Student: How does a nanobody grip a site where greasy helix side chains lie beside strands and loops bearing a few charges?

Tutor: It has to cover nonpolar surface without crowding it or burying polar groups that lack partners. Here the site is on subunit F of a bacterial V-type ATP synthase. Nothing has been assayed, so all structures and effects on binding are a model's predictions.

Student: The target reads: MKSMRIVGILDKYTAEVYKFLGVEVYTCDVSQNLSDFVISKLNELKDRKEVFSVIISKNISSLIKKELRDFILSHQRPFVVEVDPVFDIDKYEDYETMIKKIVSETIGIKL

The starting nanobody, numbered straight along its chain, reads: QVQLQESGGGSVQPGGSLTLSCAASGYDGIIIGTGWFRQAPGKENEGVAAIEEISGSTTYADSVKGRFTISRDNAKDTVYLRMNSLKPEDTAIYYCASTVIRRRRGGVKLYWGQGTQVTVSS

Predicted complex (target, then binder):
Amino acid sequence: MKSMRIVGILDKYTAEVYKFLGVEVYTCDVSQNLSDFVISKLNELKDRKEVFSVIISKNISSLIKKELRDFILSHQRPFVVEVDPVFDIDKYEDYETMIKKIVSETIGIKL
Amino acid sequence: QVQLQESGGGSVQPGGSLTLSCAASGYDGIIIGTGWFRQAPGKENEGVAAIEEISGSTTYADSVKGRFTISRDNAKDTVYLRMNSLKPEDTAIYYCASTVIRRRRGGVKLYWGQGTQVTVSS
């Protein structure tokens, strides 16, 4: 029986955790062409019949909502699921500070 | 909803052994994989050992190969990490984590335990 596969399009920290736990991942680098990267990967993955679901971390999907919605509405597969990102706890004093910083960086407010 | 409870942490001298347990409850789907991560003061969170639930395939960080063994109790929803030949560098908070395909909608979720302290000191 052919196993179903989960594939991730994830930020660096989230990708490292999911990969260690057995999920195939593509690491997403923040760039001027973020939507092109993600949509290109989704187009590749839709042709892989064993791919059941693609997970995208919310810090990525939130930056490309329109492009992602357009893809999802135009295609029956794969199922796209958003997941919470995994943060590097060691770099922050506490959980609340970590969340505030990641939210600030995600919405483009630069110090 | 899956909840993960770690146990078995504590203090031990270099060369000693500990076994950590990760008990799952509230199971609502199919587990893809379960593993252990650790975070020491001033260091990045790192994967230690993982086991894929269906195949039983295991993965280890290079730093623990030959000293640590991950296993699953087929009769329980529990994953173990047997840690032998412990070194001061193994001192960290150890977190259990699991990825689960949720029964409804085919969604995937990552669950974390709250962590258990392992201290290896002279």

The opening trial is T99I, in CDR3. The binder's Thr99 rests against the target's Tyr18 and Leu21. What happens?

Tutor: Predicted affinity rises sharply, and this becomes the best design so far. Ile99 keeps both partners while the pose shifts: the binder's Ile101 reaches target Met4, and its Gln39 leaves target Asp90. Exchanging a hydroxyl for hydrocarbon probably suits this greasy patch.

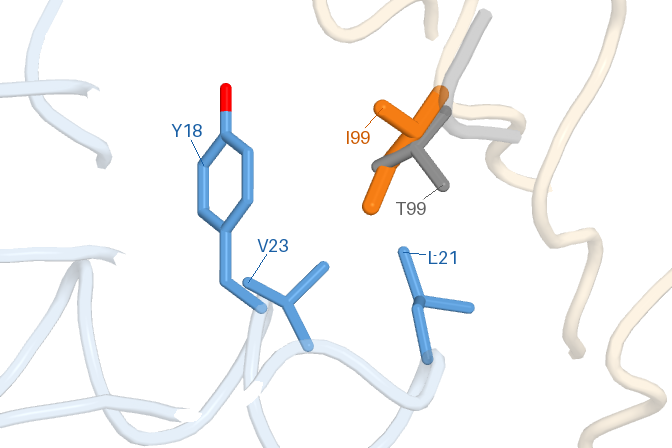
T99I beside target Tyr18, Leu21 and Val23, with the old side chain gray, the new one orange and the target blue. Here and below, any dashes link polar atoms that lie close in one sampled model; some don't hold up in repeat predictions, and the text doesn't count them.

Student: What about G33S+G106N? Gly33, in CDR1, grazes target Leu21, and Gly106, in CDR3, has no steady partner.

Tutor: The modelled interface improves, and both replacements are carried forward. Ser33 lies against Leu21 and hydrogen-bonds to its backbone, while Asn106 only brushes target Val81. The bond might help, but this trial cannot divide the credit.

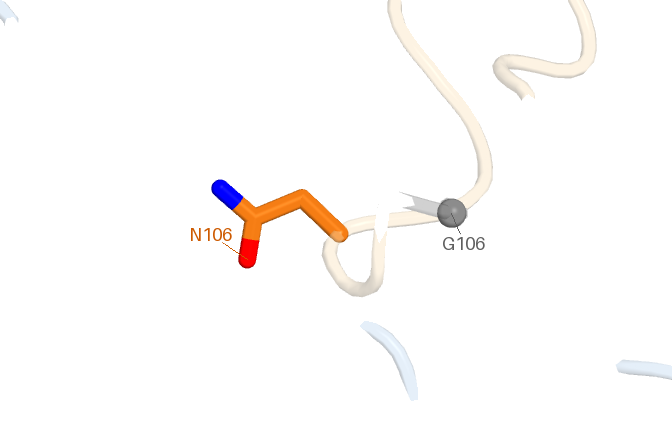
G106N, with the old binder laid onto the new pose and no target residue close enough to draw.

Student: Next is A50I+I99F. Ala50, in CDR2, touches target Phe20 and Leu21, and Ile99 touches Tyr18 and Leu21.

Tutor: The pair is predicted to impair binding severely, and no reliable pose emerges. Enlarging two side chains around the same leucine may overfill the space.

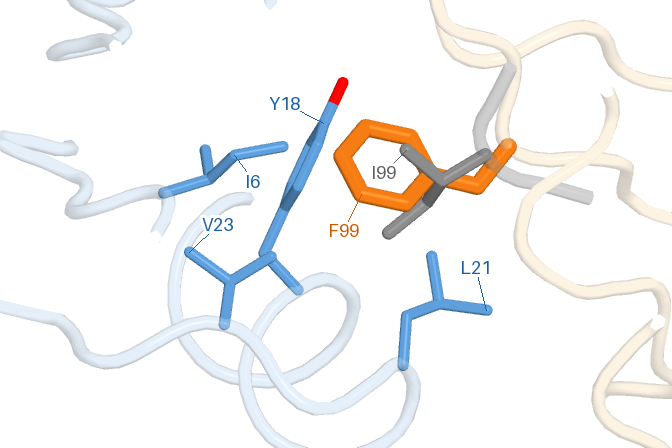
I99F with target Ile6, Tyr18, Leu21 and Val23.

Student: And S33E, replacing the serine bonded to the target's Leu21 backbone?

Tutor: The modelled interaction gets much weaker. Glu33 still touches Leu21, but the bond is gone. The binder's Thr59 leaves target Phe20, though Ile32 and Asn106 gain contacts with target Ile6 and Phe79. A carboxylate probably fits poorly beside a leucine and backbone carbonyls.

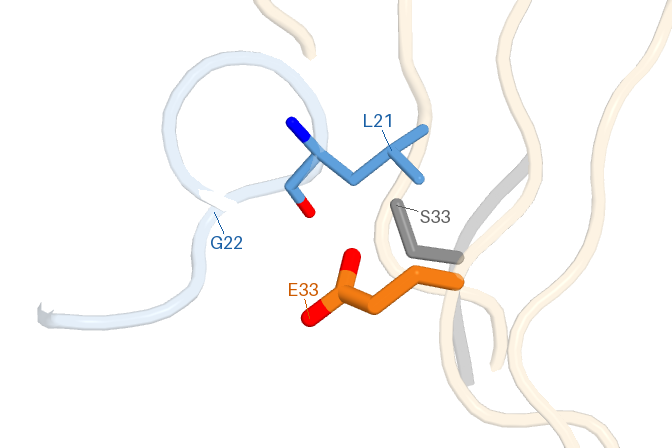
S33E near target Leu21 and Gly22.

Student: How does R102K+L110K fare? Both are in CDR3, where Arg102 has no consistent contact and Leu110 leans on target Tyr18.

Tutor: Predicted affinity falls steeply, with no trustworthy pose. I suspect Lys110, which puts charge where a leucine covered an aromatic ring, whereas position 102 keeps its charge. Neither replacement is tested alone, though.

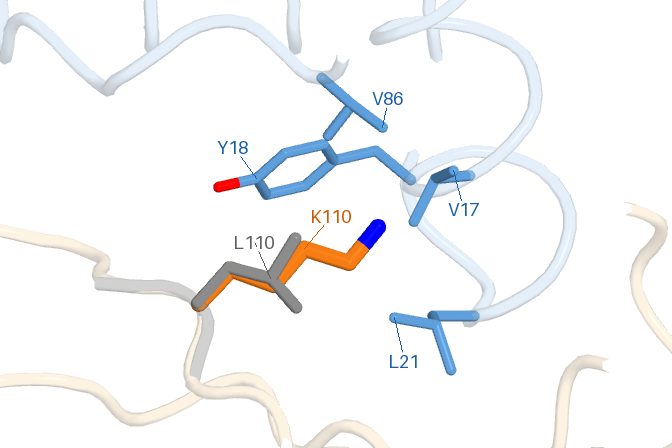
L110K laid onto the earlier pose, near target Val17, Tyr18, Leu21 and Val86.

Student: Then G35D+T59A. The binder's Gly35 just reaches target Leu21, and its Thr59 sits against Phe20.

Tutor: The modelled interface deteriorates greatly, and the binder cannot be placed with confidence. Aspartate may force a charge against the nonpolar helix face, and alanine offers Phe20 less cover. Either could be responsible.

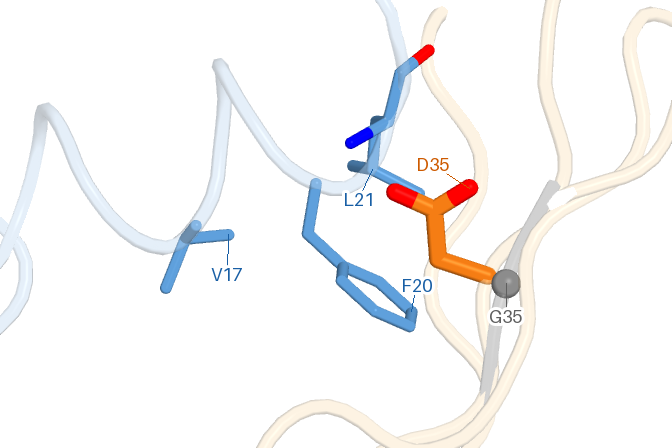
G35D laid onto the earlier pose, beside target Val17, Phe20 and Leu21.

Student: What of A50G+I54L? Ala50 meets target Phe20 and Leu21, while Ile54, also in CDR2, skims Met1.

Tutor: That is predicted to weaken binding. Gly50 hardly reaches Phe20, and Leu54 has no stable partner. The alanine's methyl group plausibly fills a useful gap, although the second replacement clouds the inference.

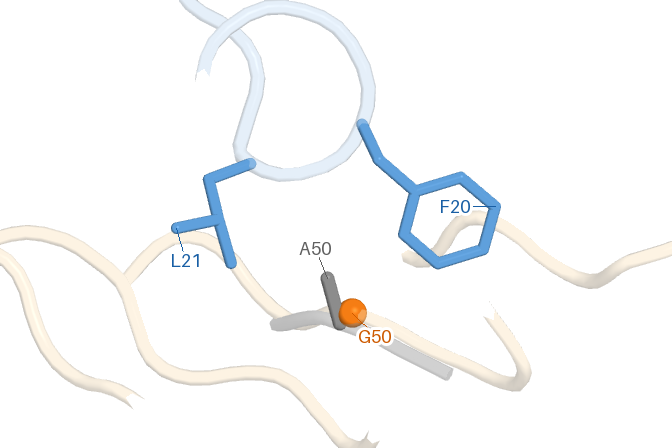
A50G beside target Phe20 and Leu21.

Student: Consider S33N+G35K. Ser33 bonds to the target's Leu21 backbone, and Gly35 lightly touches that residue.

Tutor: Predicted affinity drops a long way, and no dependable pose is found. Both charged replacements at position 35 have now accompanied that result, suggesting little tolerance for bulk or charge there, but each came with another change.

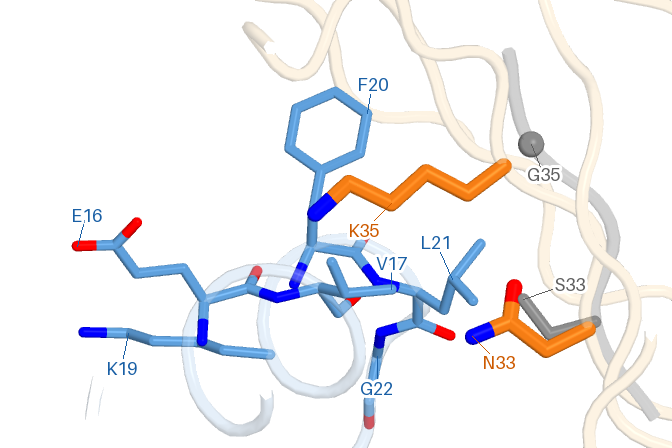
S33N+G35K laid onto the earlier pose, near target residues including Val17, Phe20, Leu21 and Gly22.

Student: What does I101V do? The binder's Ile101 lies against target Met4 and Ile6.

Tutor: The modelled interaction is essentially unchanged, and the best design so far keeps isoleucine. Val101 only grazes Ile6, so the reach of that extra carbon apparently matters little.

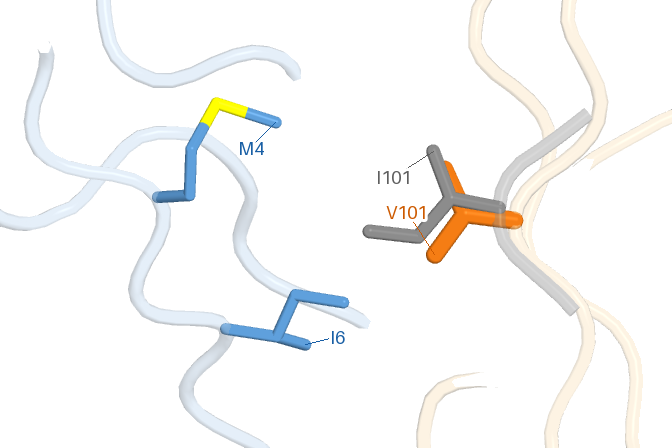
I101V with target Met4 and Ile6.

Student: Now T34L+A50T. The binder's Thr34 brushes target Leu21, and Ala50 contacts both Leu21 and Phe20.

Tutor: The modelled interface deteriorates markedly. Leu34 still only brushes Leu21, Thr50 keeps just Phe20, and Thr59 loses Phe20, although Asn106 picks up target Phe79. A branched, polar residue at 50 may disturb the fit, or Leu34 may alter the binder's own packing.

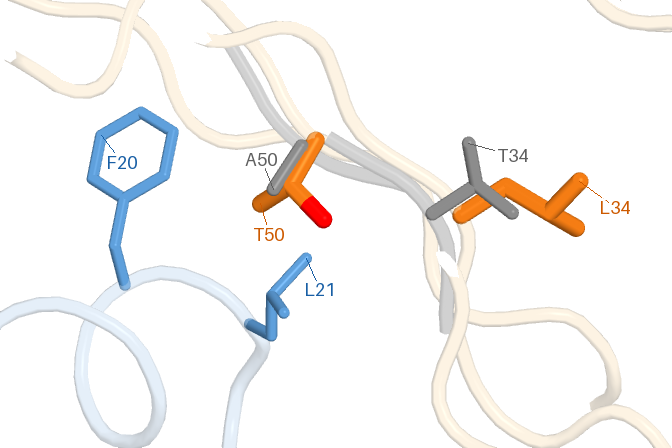
T34L+A50T near target Phe20 and Leu21.

Student: And I54S+I99R? Ile54 has slight contact with target Met1, and Ile99 sits on Tyr18 and Leu21.

Tutor: These are predicted to weaken binding drastically, leaving no credible pose. Arg99 is the likelier cause, since it brings a long, charged side chain to the patch where isoleucine helped.

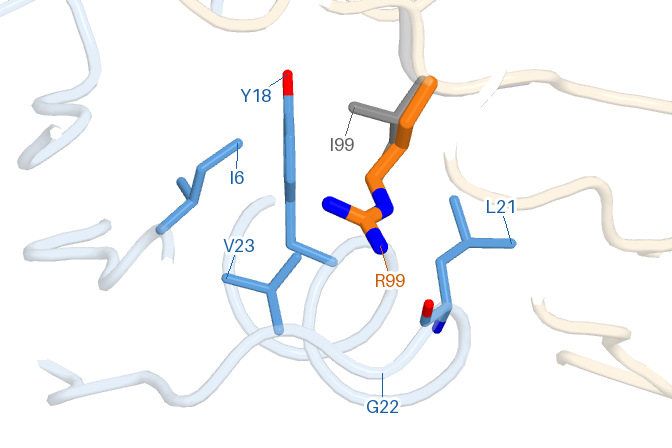
I99R laid onto the earlier pose, among target Ile6, Tyr18, Leu21, Gly22 and Val23.

Student: What happens with I32Y+I54D? Ile32, in CDR1, grazes target Ile6, and Ile54 grazes Met1.

Tutor: The modelled interaction gets stronger, and both join the best design so far. Tyr32 lies against target Arg5 and Ile6, hydrogen-bonding to Arg5 and to the Ile6 backbone. The binder's Glu52 forms a salt bridge with Arg5, and Asn106 meets Phe79. Ser33 keeps its bond to Leu21 but no longer packs there.

Tyrosine's ring and hydroxyl seem suited to a strand offering both greasy and polar groups. Asp54 has no steady contact, but its charge could contribute, so the credit stays with the pair.

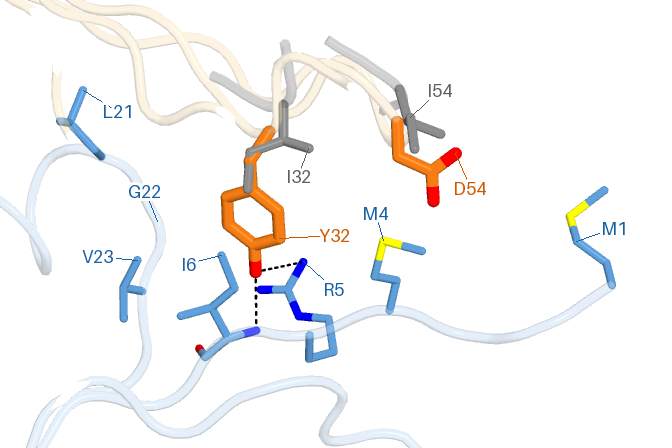
I32Y+I54D with target residues including Met1, Met4, Arg5 and Ile6.

Student: How about A50F alone, where alanine touches target Phe20 and Leu21?

Tutor: Predicted affinity falls. Phe50 holds both and adds target Gly22, but Thr59 loses Phe20 and Tyr32 stops packing against Arg5. The ring probably props the surfaces apart, gaining contact locally at a cost elsewhere.

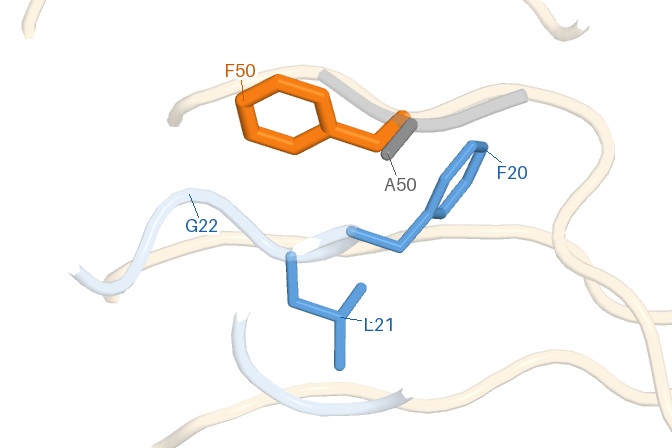
A50F beside target Phe20, Leu21 and Gly22.

Student: Then A50I+N106I. Ala50 has those same partners, and Asn106 now rests on target Phe52 and Phe79.

Tutor: The combination is predicted to impair binding. Ile50 retains its partners, but Ile106 merely skims target Val81. The Glu52 salt bridge goes, as does the packing of Tyr32 on Arg5 and Thr59 on Phe20. The resemblance to A50F suggests crowding at 50, though Ile106 may share the blame.

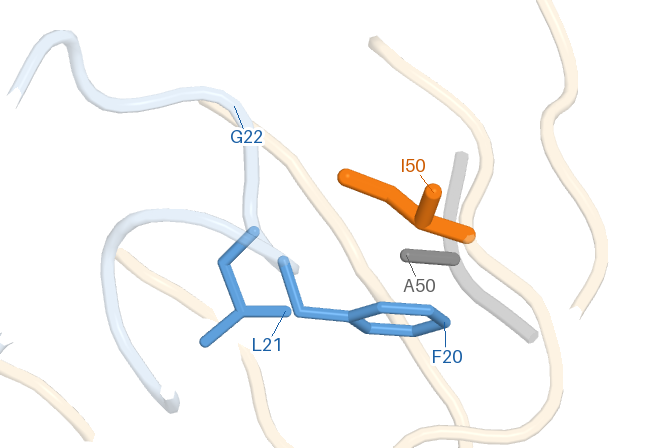
A50I with target Phe20, Leu21 and Gly22.

Student: What about I99F+I101L? Ile99 contacts target Tyr18 and Leu21, and Ile101 now contacts target Met4, Ile6 and Phe52.

Tutor: The modelled interaction becomes far weaker. Phe99 keeps Tyr18 but trades Leu21 for Ile6 and Val23, while Leu101 holds only Ile6. Tyr32 loses its Arg5 packing and its backbone bond, and Ala50 loses Leu21. Since 101 tolerated valine, an oversized ring at 99 is my main suspect, though leucine's different branching could matter.

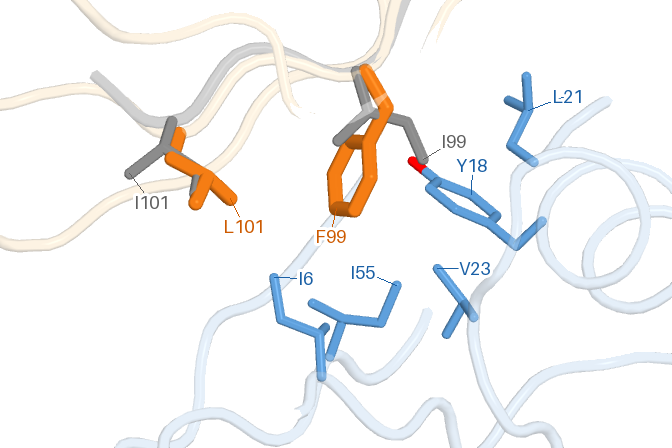
I99F+I101L, with the old binder laid onto the new pose, near target Ile6, Tyr18, Leu21, Val23 and Ile55.

Student: And S33Y? The serine's remaining contact is its bond to the target's Leu21 backbone.

Tutor: The modelled interface deteriorates. Tyr33 spreads over target Leu21, Gly22 and Val23 and bonds to the Gly22 backbone. However, Tyr32 loses its Arg5 packing and its Ile6 bond, and the Glu52 salt bridge breaks. The added bulk seems to dislodge its neighbour.

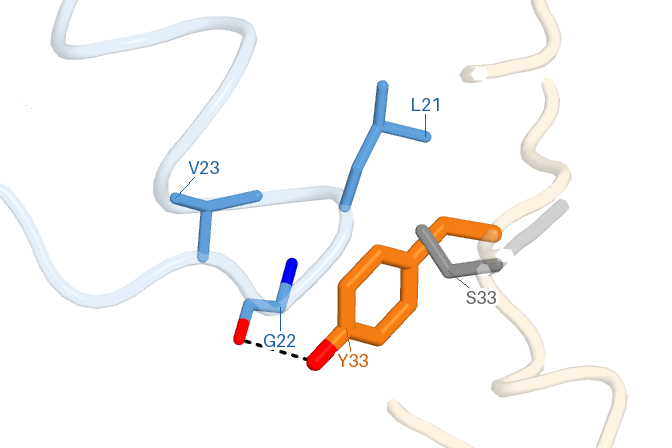
S33Y with target Leu21, Gly22 and Val23.

Student: What does S33G do to that same bonded serine?

Tutor: Predicted affinity stays about level, and serine is retained. Gly33 makes only glancing contact with Leu21, while Tyr32 gains target Val23 and Glu52 gains Gly22. The bond is apparently dispensable in this design, so smallness may be what counts at 33.

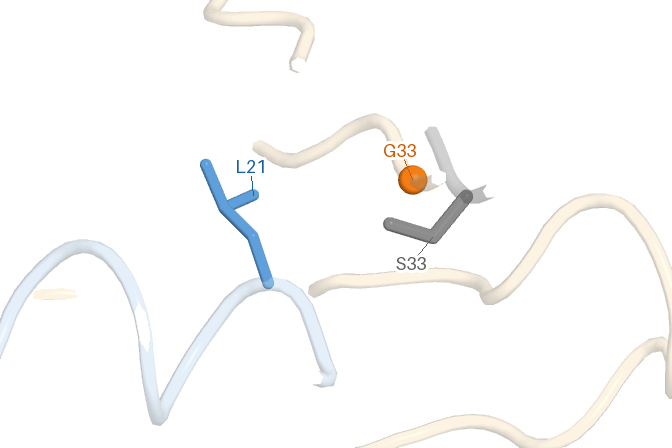
S33G beside target Leu21.

Student: How does Y32W+L110G turn out? Tyr32 packs and bonds with target Arg5 and Ile6, and Leu110 covers Tyr18.

Tutor: It is predicted to impair binding greatly. Trp32 touches Ile6, Gly22 and Val23 without either hydrogen bond, and Gly110 scarcely reaches Tyr18. The salt bridge and the Asn106 contact with Phe79 disappear, though Ser33 gains packing on Leu21 and Val108 on target Phe52. Losing the hydroxyl and uncovering Tyr18 could both be costly.

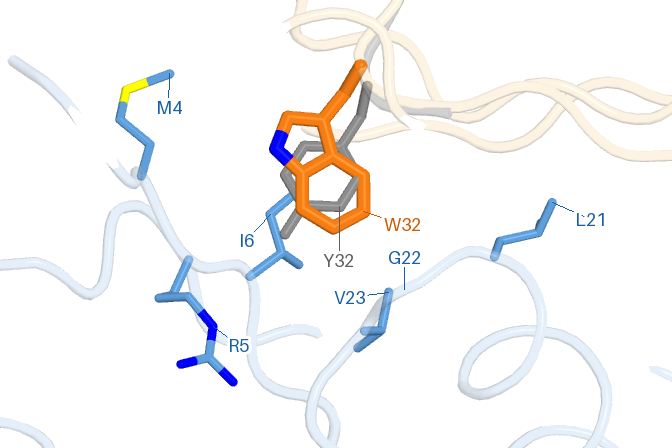
Y32W with target Met4, Arg5, Ile6, Leu21, Gly22 and Val23.

Student: Which design comes out best overall?

Tutor: The one carrying I32Y+G33S+I54D+T99I+G106N. Its modelled interface is confident, and its predicted affinity is far above that of the start.

Its sequence is: QVQLQESGGGSVQPGGSLTLSCAASGYDGIIYSTGWFRQAPGKENEGVAAIEEDSGSTTYADSVKGRFTISRDNAKDTVYLRMNSLKPEDTAIYYCASIVIRRRRNGVKLYWGQGTQVTVSS

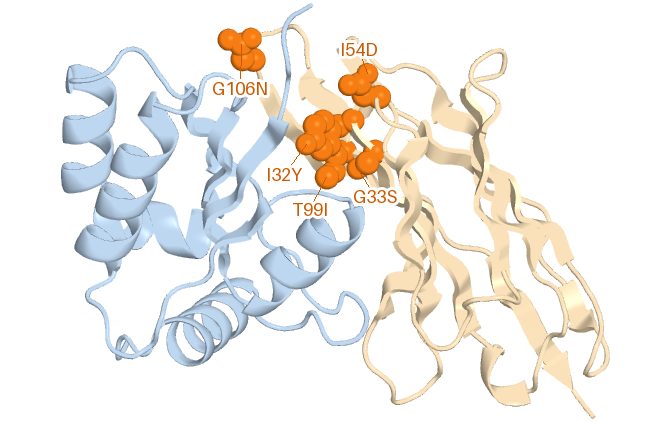
The final complex, with the target pale blue, the binder pale orange and the side chains that differ from the start as orange spheres.

Student: So what does this target want from a binder?

Tutor: The predictions favor close nonpolar cover for its Val17, Tyr18, Phe20 and Leu21. On the binder, that means isoleucine at 99, the clearest single gain, with alanine at 50 and probably leucine at 110. Thr59 and the framework's Phe37 and Trp112 complete the cover, though none is tested alone.

At the target's Arg5 and Ile6, they favor the design with Tyr32 supplying a ring and hydrogen bonds and Glu52 an opposite charge. Isoleucine or valine serves at 101. Asn106 and Val108 cover nearby nonpolar residues and Gln39 bonds to target Asp88, with their separate contributions unknown.

They also favor keeping 33 small and 35 as glycine. Avoid bulk at 33 and 50, probably an aromatic ring at 99, and charge against the greasy helix face, remembering that much of this evidence comes from paired replacements.